Engineer: The nanobody covers a mostly helical surface, mixing hydrophobic and polar side chains, on a DUF370 domain-containing protein from Thermaerobacter.

The target sequence is MFLHIGSDAILPCREIVAILDAELLRHSQAVRDLVALQQLEKRVTDLSGGQPRSIVVADRGIFLSPISVLTLRRRGNVLLTEGTAPAR

The starting nanobody, numbered sequentially rather than by an antibody scheme, is EVQLVESGGGLVQPGGSLRLSCAASGSSFSEYLVAWYRQAPGKGRELVAGITNSGATKYADSVKGRFTISRDNAKNTLYLQMNSLRPEDTAVYYCAFREFSGSPVTNPLYWGQGTLVTVSS

The predicted pose of the binder on its target:
């Protein structure tokens, strides 16, 4: 089970901890701290060219995605809801 | 445009203590993610400790409980208190600054020139 998160990047769904709105970089010190501390260990990947729509928190690090939270969550929900949609 | 000057390195015996300082000039210190890295001879540069503008910290496992990072935004100065020093702590220590604005990956990382810490009998 894999989720496409932008560019050529895919992640196993089981490794995804959270999908956050990129606006939280403006509004949440906790989210800024999380991203900043991961960057100190080079565990932040920008797939968005500097204009992220979402923040994908995974076991291996943080991915700044150009894809909206709604779109990523919808993709993940389809994959996680027992495969009912893929029959089509 | 940002200049970083480390100081406080030197020769110390095992079990001793040192306090490193990093003074920043050229812009406001309070908006930066700041950290100490170190590089031992023949090794890559590794994170020692970092602190965000809100005071959240992260330490390498090898230094937890012995080293303390702190910042004084009024003096534009970053500190590393190093206690219970061991020979394996011998390295050149660098301070590094990164802006919080924009994408964390695209913001420049500024380095100091380094200060040598030698822990030896």

Analyst: Every structure and change in binding here is computed, with no measurement to confirm it.

Engineer: What does p.Ala35Ile/p.Ser103Tyr/p.Pro104Ile do? In CDR1, Ala35 rests on target Leu40. In CDR3, Pro104 meets target Val35 and Ser103 has no stable partner.

Analyst: It ranks far worse, with no reliable pose. Three enlarged side chains may crowd the interface.

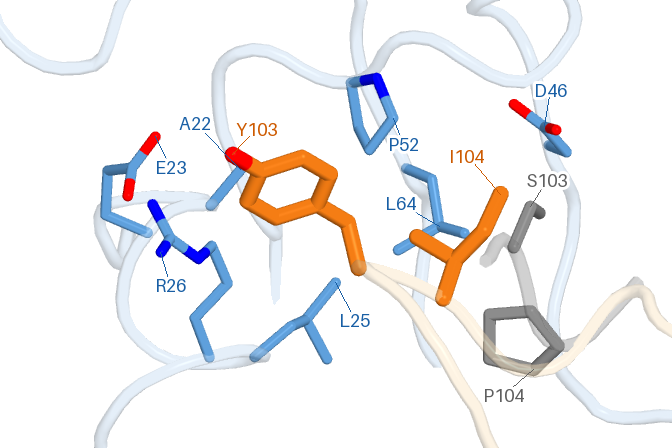
Mutations p.Ser103Tyr/p.Pro104Ile overlaid on the earlier pose near target Leu25 and Leu64, with old side chains gray, new ones orange and target residues blue. The close-ups each come from a single predicted structure, whose polar contacts are dashed; the text goes by what most predictions agree on, which may be fewer bonds.

Engineer: And p.Ser54Lys/p.Ala56Lys/p.Ser103His? In CDR2, Ser54 touches target Gln29 and hydrogen-bonds to Asp33, which Ala56 also contacts.

Analyst: It is predicted to be very harmful, and its placement is uncertain. Lysines could complement target Asp33, but small residues may fit better.

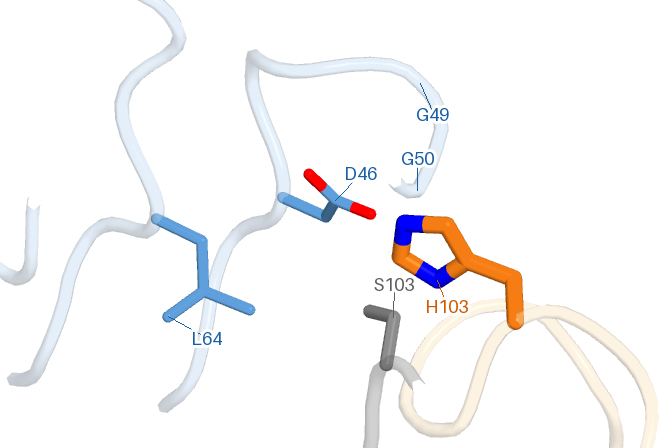
Mutation p.Ser103His overlaid on the earlier pose near target Asp46 and Leu64.

Engineer: Next is p.Leu33Thr/p.Asn53Ser/p.Pro104Arg. Besides changing Pro104, it replaces a leucine against target Ala36 and Leu40 and an asparagine hydrogen-bonded to target Gln29.

Analyst: Predicted affinity rises, making this the best design so far. Thr33 keeps target Leu40, Ser53 only grazes Gln29, Arg104 finds no lasting partner, and binder Phe100 leaves Ala36. These thinner contacts don't explain the gain.

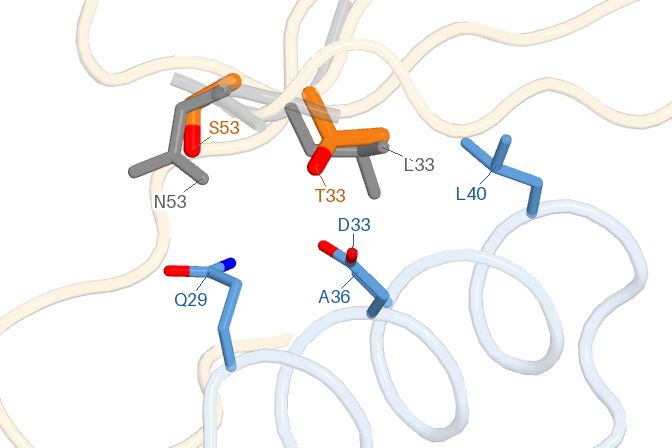
Mutations p.Leu33Thr/p.Asn53Ser near target Gln29, Ala36 and Leu40.

Engineer: From there, what about p.Gly50Ile/p.Ser54Asp/p.Thr106Leu? Binder Gly50 brushes target Leu37 and Leu40, Ser54 bonds to Asp33, and Thr106 skims Gln39.

Analyst: It is much less likely to bind, by the model, and no dependable pose emerges. Isoleucine may not fit, and the new aspartate could repel target Asp33.

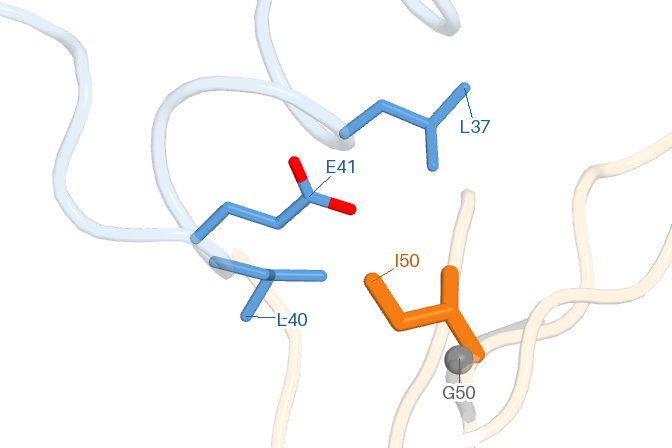
Mutation p.Gly50Ile near target Leu37 and Leu40.

Engineer: How does p.Thr52Ile/p.Phe100Leu/p.Arg104Tyr fare? Thr52 hydrogen-bonds to target Asp33 and touches Leu37, Phe100 lies against Arg32, and Arg104 is free.

Analyst: It ranks worse. Ile52 and Leu100 reach target Ala36, and Tyr104 grazes Leu25. Isoleucine cannot make threonine's hydrogen bond, however, and neighboring CDR2 contacts disappear, which may explain the drop.

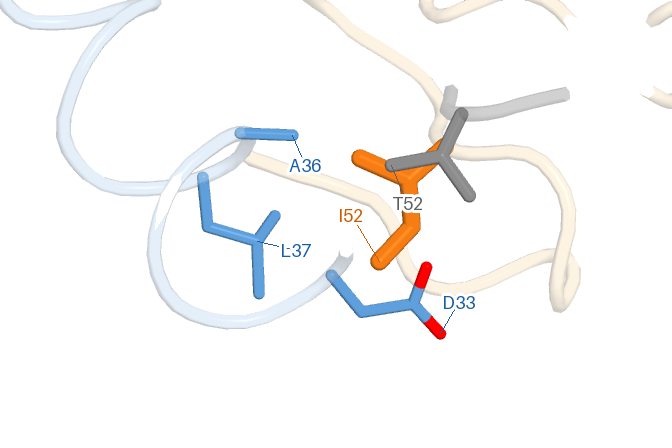
Mutation p.Thr52Ile near target Asp33, Ala36 and Leu37.

Engineer: Consider p.Gly50Ala/p.Lys58Gln/p.Val105Thr. Beyond that glycine, Lys58 forms a salt bridge with target Glu41, and Val105 sits against Gln39 and Leu64.

Analyst: Predicted affinity falls sharply, without a trustworthy pose. Losing the charge pair or filling the glycine's space could be responsible.

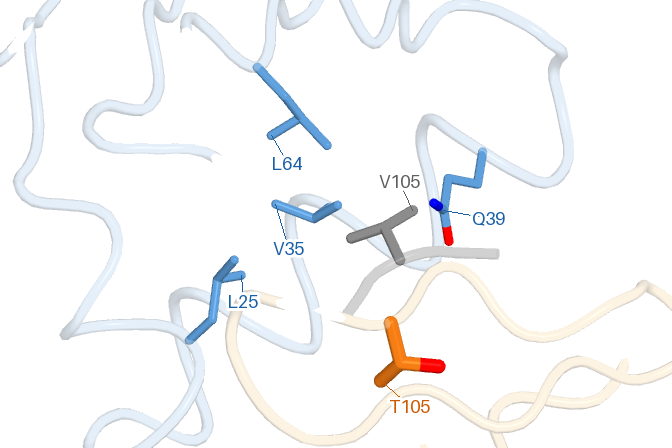
Mutation p.Val105Thr near target Gln39 and Leu64.

Engineer: And p.Ala35Trp/p.Gly50Ala/p.Thr57Trp? The old residues lie against or near target Leu37 and Leu40.

Analyst: This candidate is predicted to be strongly deleterious, with no clear docking arrangement. Those leucines may need small binder residues to nestle against.

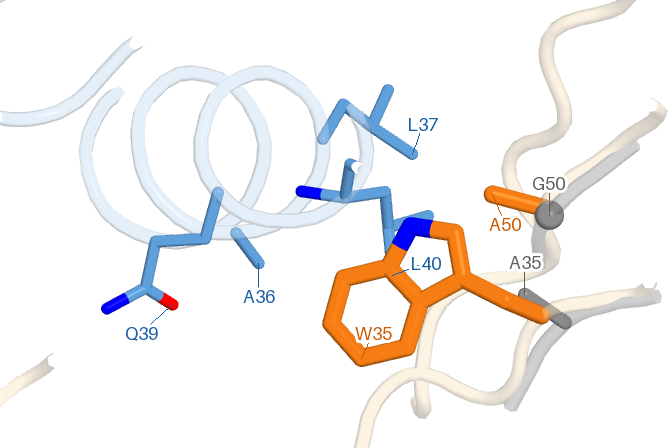
Mutations p.Ala35Trp/p.Gly50Ala overlaid on the earlier pose near target Leu37 and Leu40.

Engineer: What of p.Thr33Tyr/p.Phe100Tyr/p.Ser103Tyr? These positions contact target Leu40, Arg32 and, faintly, Leu25, respectively.

Analyst: It ranks far worse and yields no convincing pose. Every ring tried at binder position 103 accompanies such a drop, suggesting limited room, though none is tested alone.

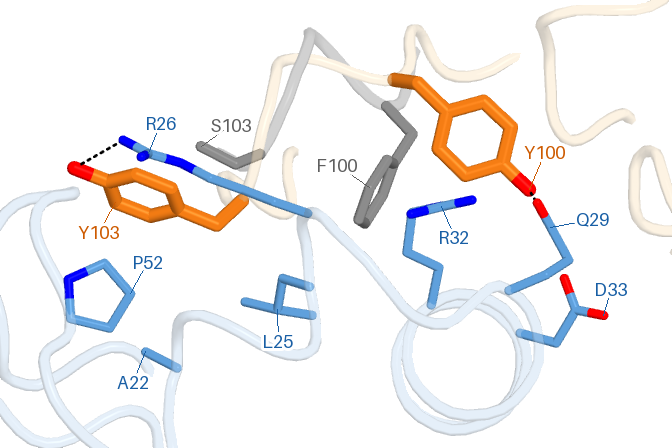
Mutations p.Phe100Tyr/p.Ser103Tyr near target Leu25 and Arg32.

Engineer: Take p.Ser54Arg/p.Arg98Leu/p.Arg104Tyr. Ser54 bonds to target Asp33, Arg98 in CDR3 leans on Gln39, and Arg104 is unengaged.

Analyst: It is predicted to be harmful. Leu98 adds target Ala36 and Leu40, while Tyr104 hardly engages. Arg54 makes a backbone hydrogen bond with Asp33, but binder Thr52 loses its bond there, so the longer side chain may disturb CDR2.

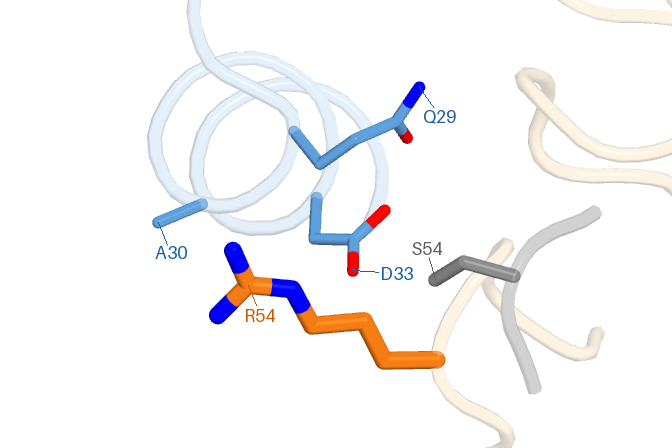
Mutation p.Ser54Arg near target Gln29, Ala30 and Asp33.

Engineer: How about p.Thr33Leu/p.Gly50Arg/p.Arg98Lys? Thr33 meets target Leu40, the glycine brushes Leu37 and Leu40, and Arg98 meets Gln39.

Analyst: The model makes binding far less likely and cannot settle on a pose. Leu33 works in the starting pose and lysine keeps the charge, so suspicion falls on arginine beside the target's leucines.

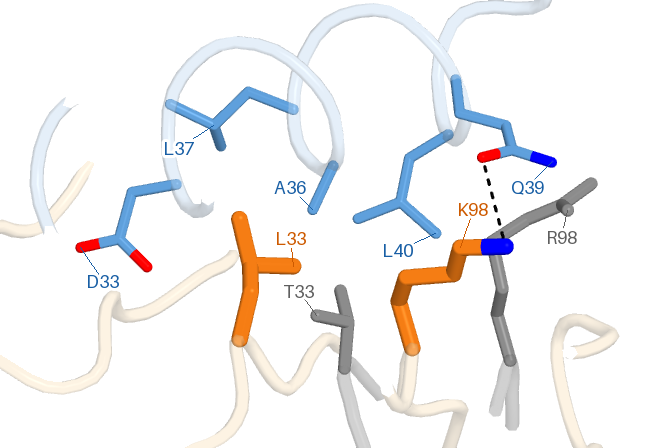
Mutations p.Thr33Leu/p.Arg98Lys near target Ala36, Gln39 and Leu40.

Engineer: And p.Phe100Trp/p.Arg104Leu/p.Val105Thr? Phe100 rests on target Arg32, Val105 on Gln39 and Leu64, and Arg104 on nothing consistently.

Analyst: It is predicted to be about neutral, so nothing carries forward. Trp100 adds target Leu25, Leu104 skims Gln39, and Thr105 loses valine's contacts. Either these positions are tolerant or the effects cancel.

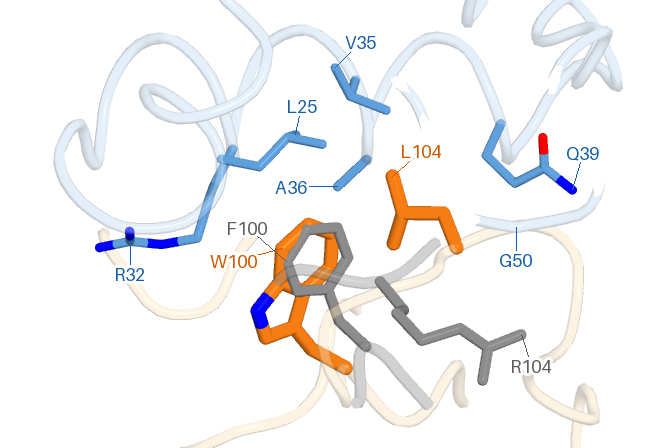
Mutations p.Phe100Trp/p.Arg104Leu near target Leu25, Arg32 and Gln39.

Engineer: What happens with p.Thr52Val/p.Lys58Ile/p.Arg104Ser? Thr52 bonds to target Asp33, Lys58 pairs with Glu41, and Arg104 is free.

Analyst: Predicted affinity falls. Val52 and Ile58 still touch those acids but offer no hydrogen bond or charge, and Ser104 stays free. The target's carboxylates probably need polar partners.

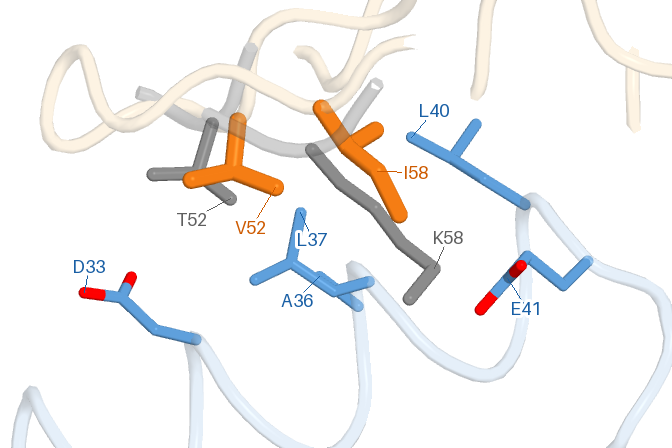
Mutations p.Thr52Val/p.Lys58Ile near target Asp33, Leu37 and Glu41.

Engineer: Next comes p.Arg98Met/p.Ser103Thr/p.Thr106Ser. Arg98 contacts target Gln39, Thr106 grazes it, and Ser103 grazes Leu25.

Analyst: It is predicted to be beneficial and becomes the best design so far. Met98 adds target Leu40, Thr103 settles on Leu25, and Ser106 makes a backbone hydrogen bond with Gln39. Modest nonpolar additions plausibly suit the leucines, though no mutation is isolated.

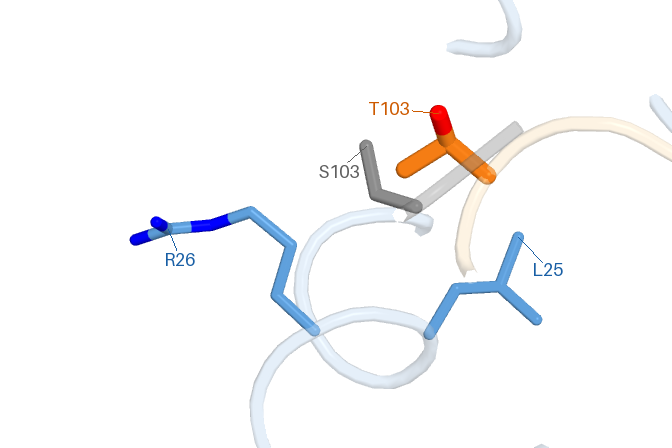
Mutation p.Ser103Thr near target Leu25 and Arg26.

Engineer: On that background, what about p.Gly50Ala/p.Thr57Ile/p.Gly102Thr? Binder Gly50 and Thr57 lightly touch target Leu37, and Gly102 skims Leu25.

Analyst: It ranks far worse. Ala50 gains nothing, Ile57 loses touch, Thr102 only brushes the target, and binder Val105 and Ser106 release target Gln39. Either glycine may be needed for a close fit.

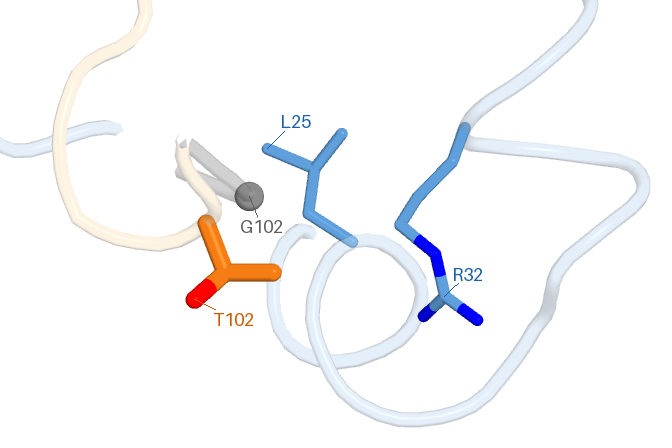
Mutation p.Gly102Thr near target Leu25 and Arg32.

Engineer: And p.Ser28Thr/p.Ser53Asn/p.Leu109Glu? Ser53 just reaches target Gln29, while Ser28 in CDR1 and Leu109 in CDR3 lack stable contacts.

Analyst: It is predicted to be helpful, giving a new best design so far. The restored Asn53 hydrogen-bonds to target Gln29, and binder Met98 and Phe100 gain Ala36. Asparagine's longer reach may contribute, but Thr28 and Glu109, still unengaged, could act indirectly.

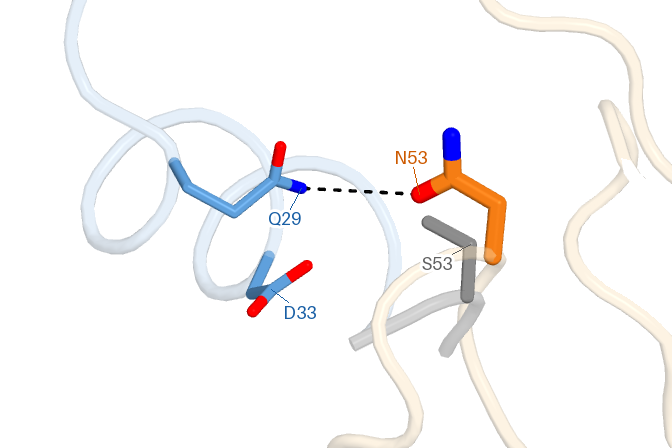
Mutation p.Ser53Asn near target Gln29 and Asp33.

Engineer: What does p.Ser54Ala/p.Gly102Asn/p.Pro108Leu do? Ser54 bonds to target Asp33, Gly102 makes a backbone hydrogen bond with Arg32, and Pro108 rests on Leu40 and Lys42.

Analyst: It ranks worse. Both hydrogen bonds vanish and Leu108 loses contact. Binder Glu109 gains a salt bridge with target Lys42, apparently too little to compensate.

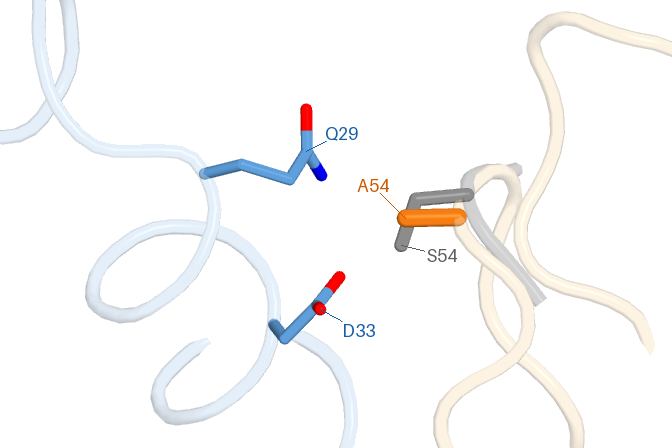
Mutation p.Ser54Ala near target Gln29 and Asp33.

Engineer: Which design is best overall?

Analyst: The one carrying p.Ser28Thr/p.Leu33Thr/p.Arg98Met/p.Ser103Thr/p.Pro104Arg/p.Thr106Ser/p.Leu109Glu. It ranks far better than the start, with moderate confidence in its predicted interface.

Its sequence is EVQLVESGGGLVQPGGSLRLSCAASGSTFSEYTVAWYRQAPGKGRELVAGITNSGATKYADSVKGRFTISRDNAKNTLYLQMNSLRPEDTAVYYCAFMEFSGTRVSNPEYWGQGTLVTVSS

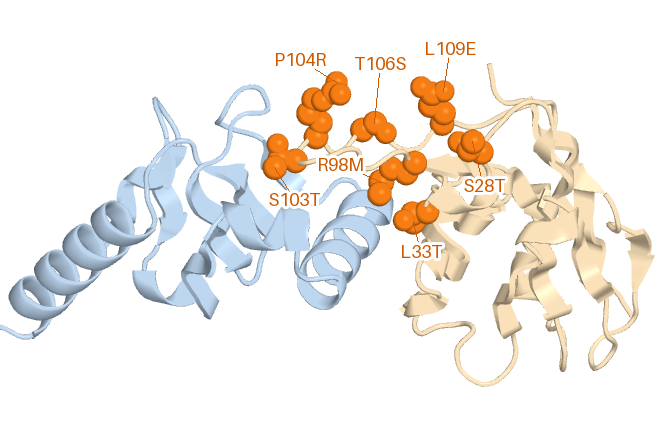
The whole final complex, target pale blue and binder pale orange, with side chains that differ from the start as orange spheres.

Engineer: So what does this target want?

Analyst: The predictions favor polar partners for its polar residues: binder Thr52 and Ser54 at target Asp33, Asn53 at Gln29, and Lys58 at Glu41. Target Leu40 is enclosed by binder Thr33, Ala35, Leu47 and Pro108, with Tyr37 bonding to its backbone. In CDR3, the predictions favor nonpolar Met98 and Phe100 against target Ala36, compact Thr103 against Leu25, and backbone hydrogen bonds from Gly102 to Arg32 and Ser106 to Gln39.

They disfavor any side chain at binder Gly50, bulk at 35, rings at 103, and replacing Thr52, Ser54 or Lys58. Since mutations always come in groups, each of these preferences is an inference.